Target: Integrase SAM-like N-terminal domain-containing protein, from Lachnospiraceae.

Target sequence: MKQKETQQETMSKEKRVVFFEGKSWYHRTKELQDDLTTKYGKKGGFETPEEAEKSYWEYEKRYQKKQRDLQIAKMQKTDVMLGDYLEYWFENIFSPRIETTTRMVGAYTLYNLILPSMEADIKLKYISVEYLDALLERVAKICPSAGNKGRELLSIAMKDAAGDKFISYNPVPETKPYPRAKPKVRVLGKEKLKVFLEAASKNPWYLEILLGLFCGLRKGEIL

Starting minibinder sequence: GELTEEEEQDLVFYFEMAIPSLVLKQPEFANVGLQQFAKYAMKGMKKSYEEMGEILLIVAEHMGLLDNPAVAEGLEALEEFLKEMKEAQ

Predicted complex (target, then binder):
Amino acid sequence: MKQKETQQETMSKEKRVVFFEGKSWYHRTKELQDDLTTKYGKKGGFETPEEAEKSYWEYEKRYQKKQRDLQIAKMQKTDVMLGDYLEYWFENIFSPRIETTTRMVGAYTLYNLILPSMEADIKLKYISVEYLDALLERVAKICPSAGNKGRELLSIAMKDAAGDKFISYNPVPETKPYPRAKPKVRVLGKEKLKVFLEAASKNPWYLEILLGLFCGLRKGEIL
Amino acid sequence: GELTEEEEQDLVFYFEMAIPSLVLKQPEFANVGLQQFAKYAMKGMKKSYEEMGEILLIVAEHMGLLDNPAVAEGLEALEEFLKEMKEAQ
């Protein structure tokens, strides 16, 4: 079973999710009901533990999908605020479908750039190009790269919101794009590099990053 | 490998991500920013031999490493390596 170690709900990989009882292999089941309660049970009849594990993971996928569908319906019914939607969307819809590095960059963009720049929250259903332009303008004041990164993440979020019918279309393509700086060594400047190195010099990865940056050598080849 | 324009923009973003994350004591974001910065800076390192030489000098001076003989030997080896890469083109 490849990749069980990469999913958080499967981090109990060292514990069997299946058990032998009577004449066959079994797994526990949990089935989310429309009223948000969970019905517990078990399913058996599997000749091998691998067949039972495969069934277990199909049940987990089904449970998680139902949970997302019910939460989306609740958010539609209660006119969710944009901030609450973005947090739920990021953690429960977007993060599970992307690689860890991309997730961490996205989390920084959402939690450190976008959400802190929301001076006033708004109901998702009232989102507009004007609101997004104002939001992204504040994000871009952090630095020009932040504006474009924020715009990229919001575009994905609003595309998914349109797909789930919170809004009629994704308004982000109609927003103002931000200038792209050409990042060269000289654009960073000697002063910015000194500030970077001073701030990073206390990081345990510092020497590995510097050596990788300058010569393409791995840490083990130098140290 | 040369960087695309998008990769060049991302290099600046990763640099600007790393510094605030260190200040805010958010090591998981800082580590990703530093790793991605190093990855794309390495990919673009062949853009200018002169620029790489300037970076090496600034780094060594900032870290106080110019007085360390092992670092001085390492910097000479890196400079020779960069010369060999340029001449092989």
């Amino acid at each position: 079973m490849k990749q069980k170690e990469t999913q958080q709900e499967t981090m109990s990989k060292e514990k069997r999710v299946v058990f032998f009882e009577g004449k066959s292999w079994y797994h526990r089941t949990k089935e989310l009901q429309d009223d948000l309660t969970t019905k517990y049970g078990k399913k058996g009849g599997f000749e091998t533990p691998e067949e039972a594990e495969k069934s277990y993971w199909e049940y987990e996928k089904r449970y998680q999908k139902k949970q997302r569908d019910l939460q989306i319906a609740k958010m539609q019914k209660t006119d969710v605020m944009l901030g609450d939607y973005l947090e739920y969307w990021f953690e429960n819809i977007f993060s599970p479908r992307i690689e860890t590095t991309t997730r961490m960059v996205g989390a920084y963009t959402l939690y450190n750039l976008i959400l802190p720049s929301m001076e006033a929250d708004i109901k998702l259903k009232y989102i507009s190009v004007e609101y997004l332009d104002a939001l992204l303008e504040r994000v871009a004041k952090i630095c020009p790269s932040a504006g474009n990164k924020g715009r990229e993440l919001l575009s994905i979020a609003m595309k998914d919101a349109a797909g789930d019918k919170f809004i009629s279309y994704n308004p982000v393509p109609e927003t103002k794009p931000y200038p792209r700086a050409k990042p060269k060594v000289r654009v960073l400047g000697k002063e910015k590099l000194k500030v970077f190195l001073e701030a990073a010099s206390k990081n345990p990865w510092y020497l590995e990053i510097l050596l990788g940056l300058f010569c393409g050598l791995r840490k083990g080849e130098i140290l | 490998g040369e960087l695309t324009e998008e990769e060049e923009q991302d290099l600046v973003f990763y640099f600007e991500m790393a510094i605030p994350s260190l200040v805010l004591k958010q090591p998981e974001f800082a580590n990703v920013g530093l790793q991605q910065f190093a990855k794309y800076a390495m990919k673009g390192m062949k853009k200018s031999y002169e620029e790489m030489g300037e970076i090496l000098l600034i780094v060594a001076e900032h870290m106080g490493l110019l007085d360390n003989p092992a670092v001085a030997e390492g910097l000479e080896a890196l400079e020779e390596f960069l010369k060999e890469m340029k001449e092989a083109q």

All structures and outcomes here are computed predictions, and none has been tested experimentally.

## Candidate 1: F29→L + V59→I

F29→L + V59→I — predicted effect: unfavorable for binding. In the starting binder, F29 on helix 2 lies against the target's M104, A107 and Y108, while V59 on helix 3 meets the target's L197 and F214. Leucine gives up an aromatic face and isoleucine adds bulk. The variant cannot be placed reliably on the target, so neither change can be singled out. The starting design stays.

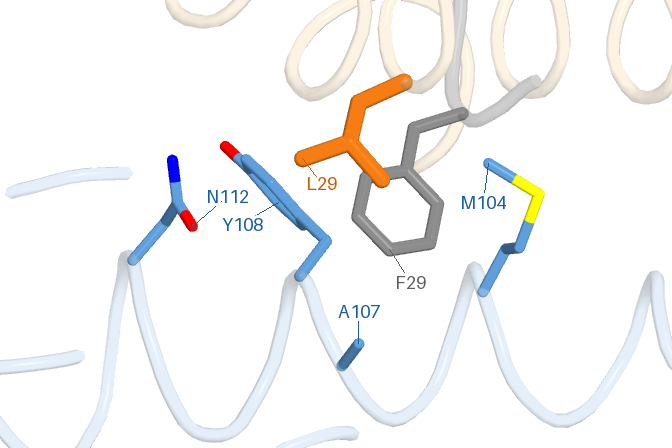
F29→L beside target M104, A107, Y108 and N112, with the old side chain gray, the new one orange and target residues blue. Each close-up shows one of several predicted models, with close polar atoms joined by dashes; the text goes by what most predictions agree on, which may be fewer bonds.

## Candidate 2: P20→S

What P20→S is predicted to do to binding, relative to the starting design, is improve it greatly. Both side chains only graze the target's Y108, so direct contact does not explain the gain. Proline cannot donate a backbone hydrogen bond, and removing it from helix 1 may let that helix settle better. The binder shifts, bringing its L22, F29 and F37 against the target's V195, N112 and I209, respectively. S20 is carried forward.

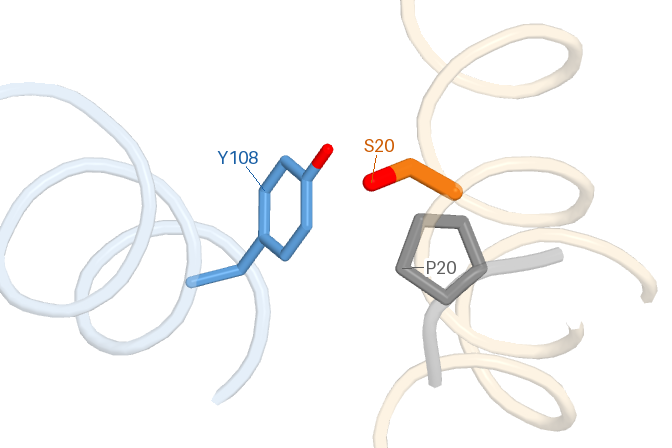
P20→S near target Y108.

## Candidate 3: L3→Q + I55→Q

L3→Q + I55→Q in the binder is predicted to leave binding about as it is. Loop position 3 has no stable contact either way. On helix 3, I55 rests on the target's R218, whereas glutamine hydrogen-bonds to the target's F214 backbone and meets C215. The binder moves, making some contacts and losing others, which may balance out. Neither change is kept.

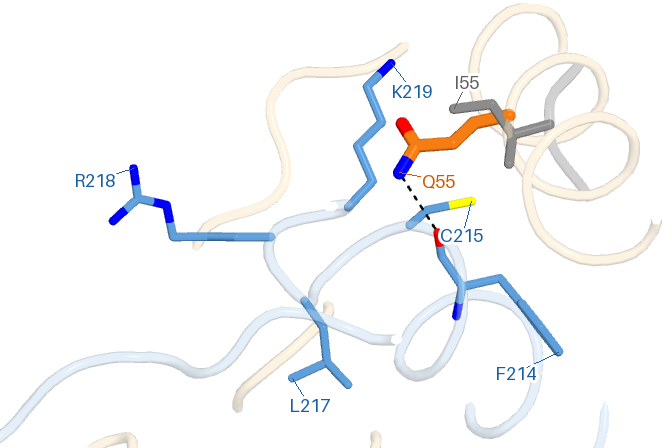
I55→Q among target F214, C215 and R218.

## Candidate 4: Q9→D + V12→T + S20→M

Q9→D + V12→T + S20→M — predicted effect: unfavorable for binding. All lie on helix 1. D9 keeps glutamine's contact with the target's R180 and adds a hydrogen bond to the A181 backbone. T12 settles on target A181, while M20 merely brushes target Y108 and I142. The binder shifts, however, taking its F15 off the target's F196 and its L22 off V195 and A199. That lost hydrophobic packing may outweigh the new bond. The changes are dropped.

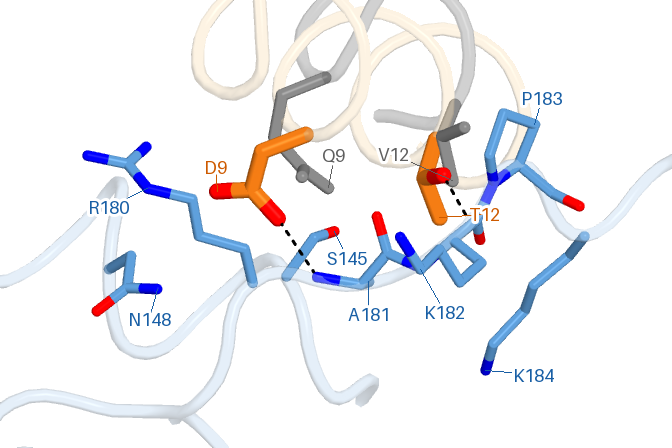
Q9→D + V12→T near target S145, R180, A181 and P183.

## Candidate 5: V12→T

What V12→T alone does to predicted binding, relative to the best design so far, is reduce it. Threonine swaps a methyl for a hydroxyl and sits more closely on the target's S145 and P183, which valine only skims. The contacts do not explain the decline, and V12 stays.

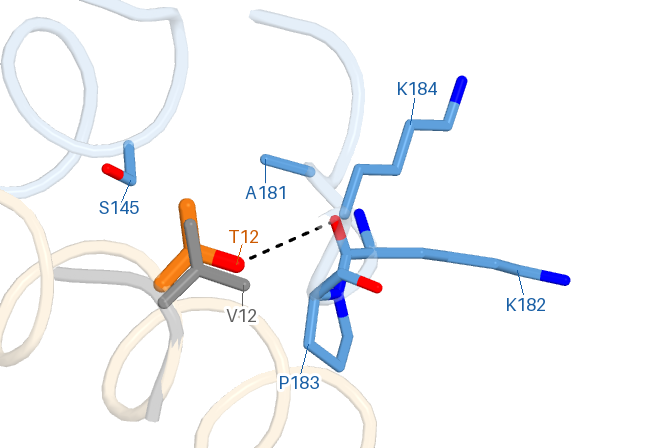
V12→T beside target S145 and P183.

## Candidate 6: E28→V + A38→L

E28→V + A38→L on the binder's helix 2 weakens predicted binding. V28 leans on the target's M104 more than glutamate does. A38 fits against the target's W205 and E208, but the larger leucine meets L213 instead. In the shifted pose, binder F15 leaves target F196 and L213, and binder L22 leaves V195. New contacts, including a salt bridge from binder E16 to target K192, apparently do not compensate. Neither change is retained.

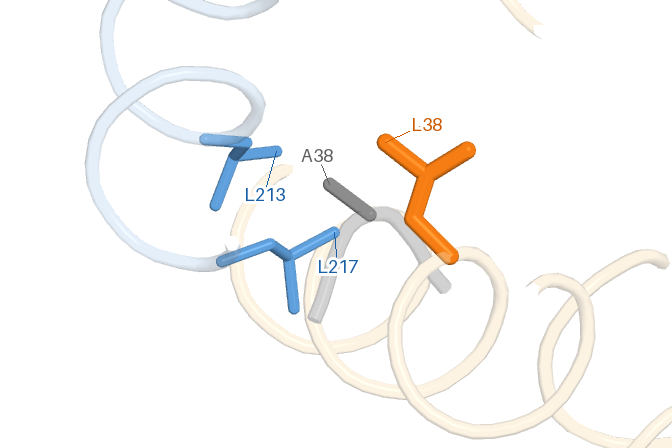
A38→L near target L213 and L217, with the old binder laid onto the new pose.

## Candidate 7: F13→L + F29→Y

F13→L + F29→Y — predicted effect: unfavorable for binding. On helix 1, F13 spans the target's Y108, L113, S145, A146 and K149, but leucine reaches only A146 and K149. Y29 keeps the same partners as F29. Losing the ring at 13 is the likelier cause, although the changes are not tested separately. Both phenylalanines stay.

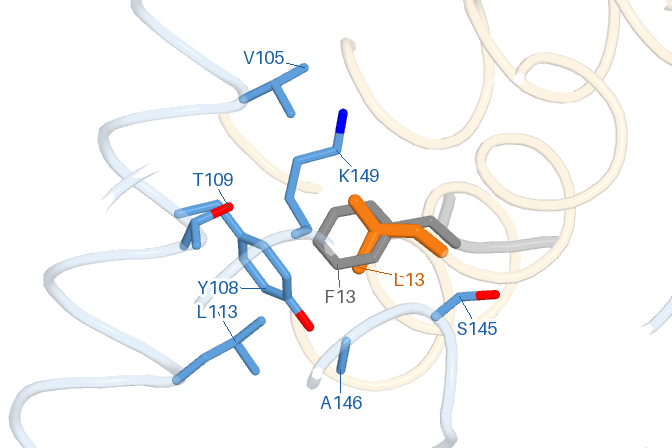
F13→L among target Y108, L113, S145, A146 and K149.

## Candidate 8: E8→K + F37→G

Relative to the best design so far, E8→K + F37→G is predicted to reduce binding sharply. E8 on helix 1 hardly reaches the target's P183, and lysine finds no lasting partner. F37 covers the target's I209, G212 and L213, all lost with glycine, and the binder shifts. Glycine also tends to destabilize helices, which makes it the stronger suspect. Both changes are discarded.

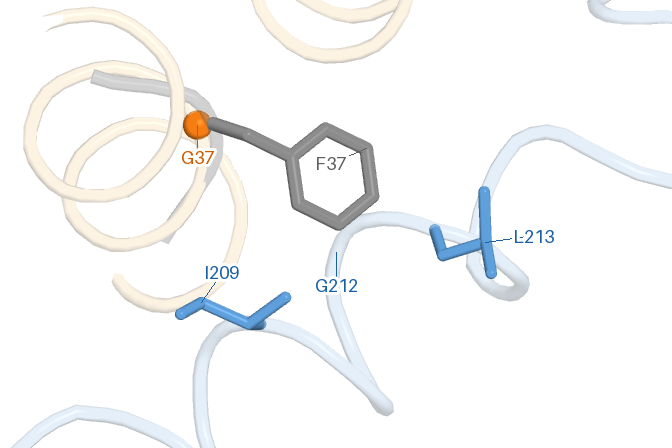
F37→G opposite target I209, G212 and L213.

## Candidate 9: Q9→E + L34→M

Q9→E + L34→M in the binder strengthens predicted binding. Where Q9 simply rests on the target's R180, glutamate forms a salt bridge with it and hydrogen-bonds to target N148 and the A181 backbone. On helix 2, M34 keeps leucine's contacts with the target's F196, A199 and I209 and adds A200. The polar network is an appealing explanation, but either change could contribute. Both are carried forward.

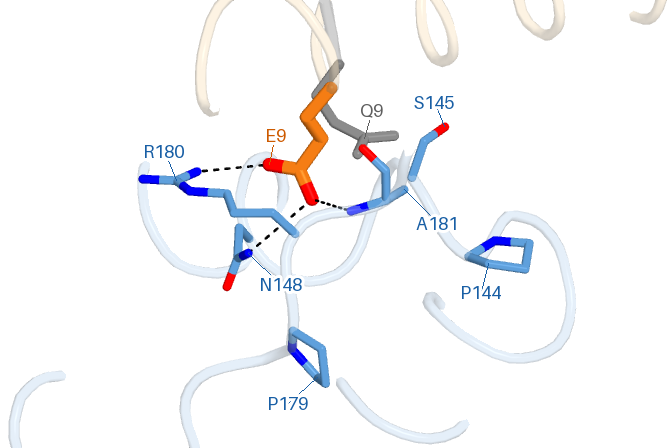
Q9→E among target S145, N148, R180 and A181.

## Candidate 10: V12→T

V12→T, now alongside E9 and M34 — predicted effect: neutral for binding. Threonine keeps valine's contacts with the target's S145, K182 and P183 and hydrogen-bonds to the A181 backbone. The loss of a salt bridge between binder E16 and target R186 may offset this. The contrast with candidate 5 suggests that the change depends on its surroundings. V12 stays.

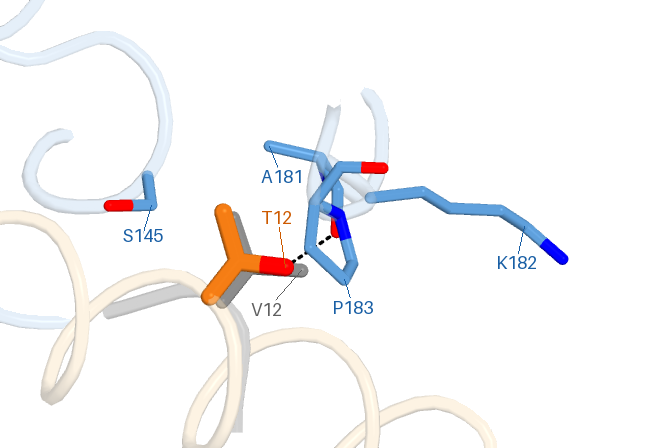
V12→T beside target S145, A181, K182 and P183.

## Candidate 11: E9→D + Q26→N + Q35→E

What E9→D + Q26→N + Q35→E does to predicted binding, relative to the best design so far, is reduce it severely. The first two changes shorten hydrogen-bonding side chains: E9 at the target's N148 and A181, and loop residue Q26 at the target's N112. The third puts a charge where helix 2 meets the target's W205. No dependable pose emerges, so the cause remains open. None is kept.

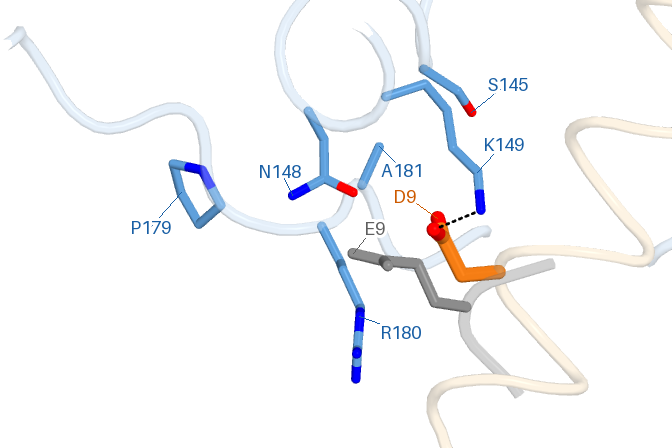
E9→D near target N148, R180 and A181.

## Candidate 12: F13→K + A18→T + E28→D

F13→K + A18→T + E28→D in the binder greatly weakens predicted binding. A18 and E28 only brush the target's F196 and M104, respectively. Lysine at 13 replaces a well-packed ring with a positive charge near the target's K149, a plausible mismatch. The variant's placement is too uncertain to confirm this, and it is set aside.

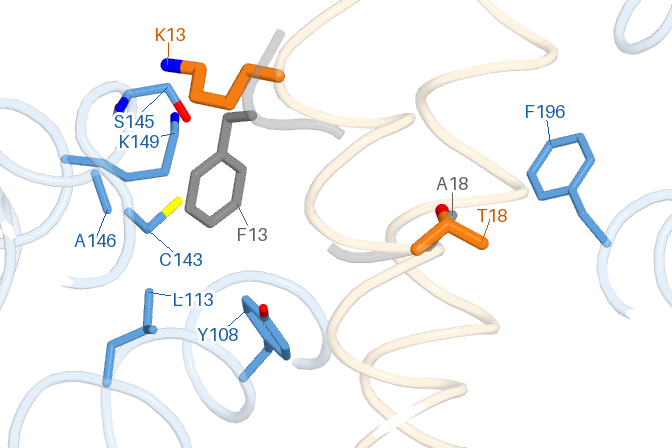
F13→K + A18→T near target Y108, K149 and F196, with the variant laid onto the earlier design's pose.

## Candidate 13: L22→F + L56→F + L78→F

L22→F + L56→F + L78→F — predicted effect: unfavorable for binding. On helix 1, F22 adds the target's A200 and Y206 to leucine's F196 and A199. Position 56 on helix 3 moves from target F214 to L211, and position 78 on helix 4 does the reverse. The added bulk may be what displaces the binder, whose E16 loses its salt bridge to target R186. The leucines stay.

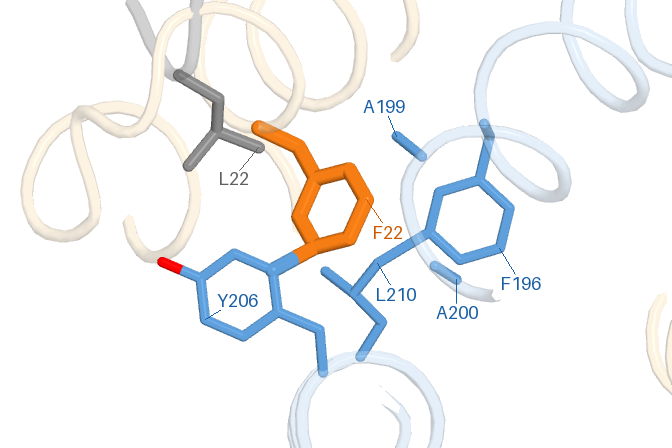
L22→F among target F196, A199, A200 and Y206, with the old binder laid onto the new pose.

## Candidate 14: E8→D + F37→W

Compared with the best design so far, E8→D + F37→W does essentially nothing to predicted binding. D8 sits against the target's P183, and W37 adds target I209 to phenylalanine's G212 and L213. Meanwhile, binder F15 leaves target L213, and binder S20 loses a hydrogen bond to target Y108. The larger ring seems tolerated, but neither change is adopted.

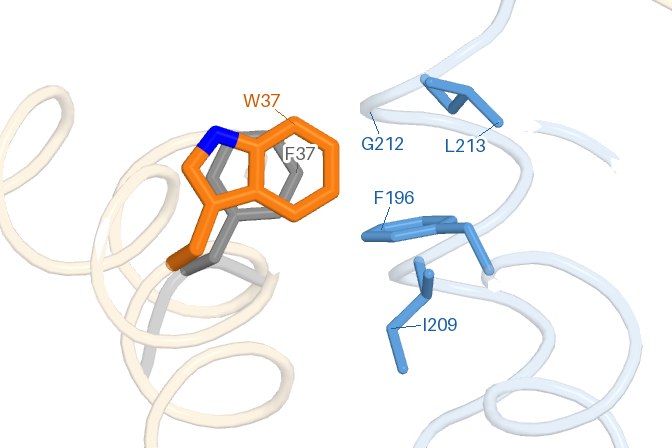
F37→W against target I209, G212 and L213.

## Candidate 15: V12→T + M42→K + H62→E

V12→T + M42→K + H62→E in the binder strengthens predicted binding. T12 trades the target's S145 for A181. M42 on helix 2 lies on the target's E208 and L211, while lysine makes no stable contact. On helix 3, H62 meets target L223, whereas E62 meets L197 despite the like charge of nearby E198.

The gain may come from the shifted pose. Binder F15 and I19 reach target F214, binder E16 hydrogen-bonds to target S145, and binder E6 escapes the like charge of target E152. No single change can be credited, and all are carried forward.

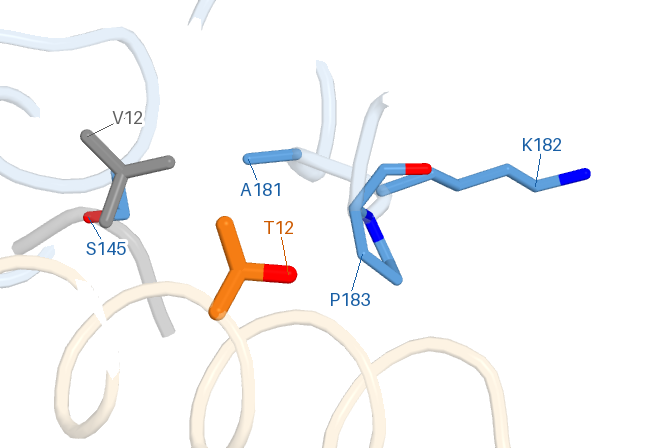
V12→T near target A181, K182 and P183, with the old binder laid onto the new pose.

## The resulting design

Candidate 15 is the best overall, carrying Q9→E + V12→T + P20→S + L34→M + M42→K + H62→E. It is predicted to bind far better than the start, with a confidently modelled interface.

Final sequence: GELTEEEEEDLTFYFEMAISSLVLKQPEFANVGMQQFAKYAKKGMKKSYEEMGEILLIVAEEMGLLDNPAVAEGLEALEEFLKEMKEAQ

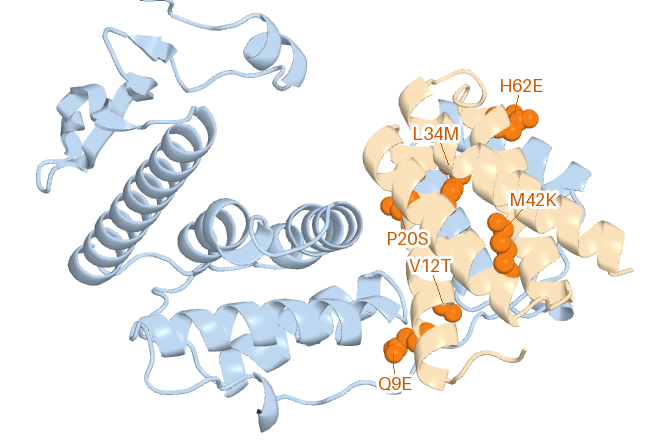
The whole final complex, with the target pale blue, the binder pale orange and side chains that differ from the start as orange spheres.

## What the target wants

The predictions favor a helix 1 with serine rather than proline at 20, the only improvement traced to a single change. They favor an aromatic ring at binder position 13, against target Y108 and L113, and glutamate at 9, reaching target R180, N148 and A181. Binder D10 pairs with target K149, while E16 and Q26 hydrogen-bond to target S145 and N112.

Hydrophobic side chains carry much of the remaining modelled interface. Binder M17, F29 and V32 cover the target's M104–Y108 stretch. Binder F15, I19, V23 and L24 meet target L207, L210, L211 and F214, and binder I55, I58 and V59 lie along target L193–L197.

The predictions argue against leucine or lysine at 13, aspartate at 9, glycine at 37 and several leucine-to-phenylalanine swaps at once, though each is tested only in combination. Threonine at 12 depends on context. Extra local contacts alone do not ensure better predicted binding, so each change is best judged by how the whole binder sits.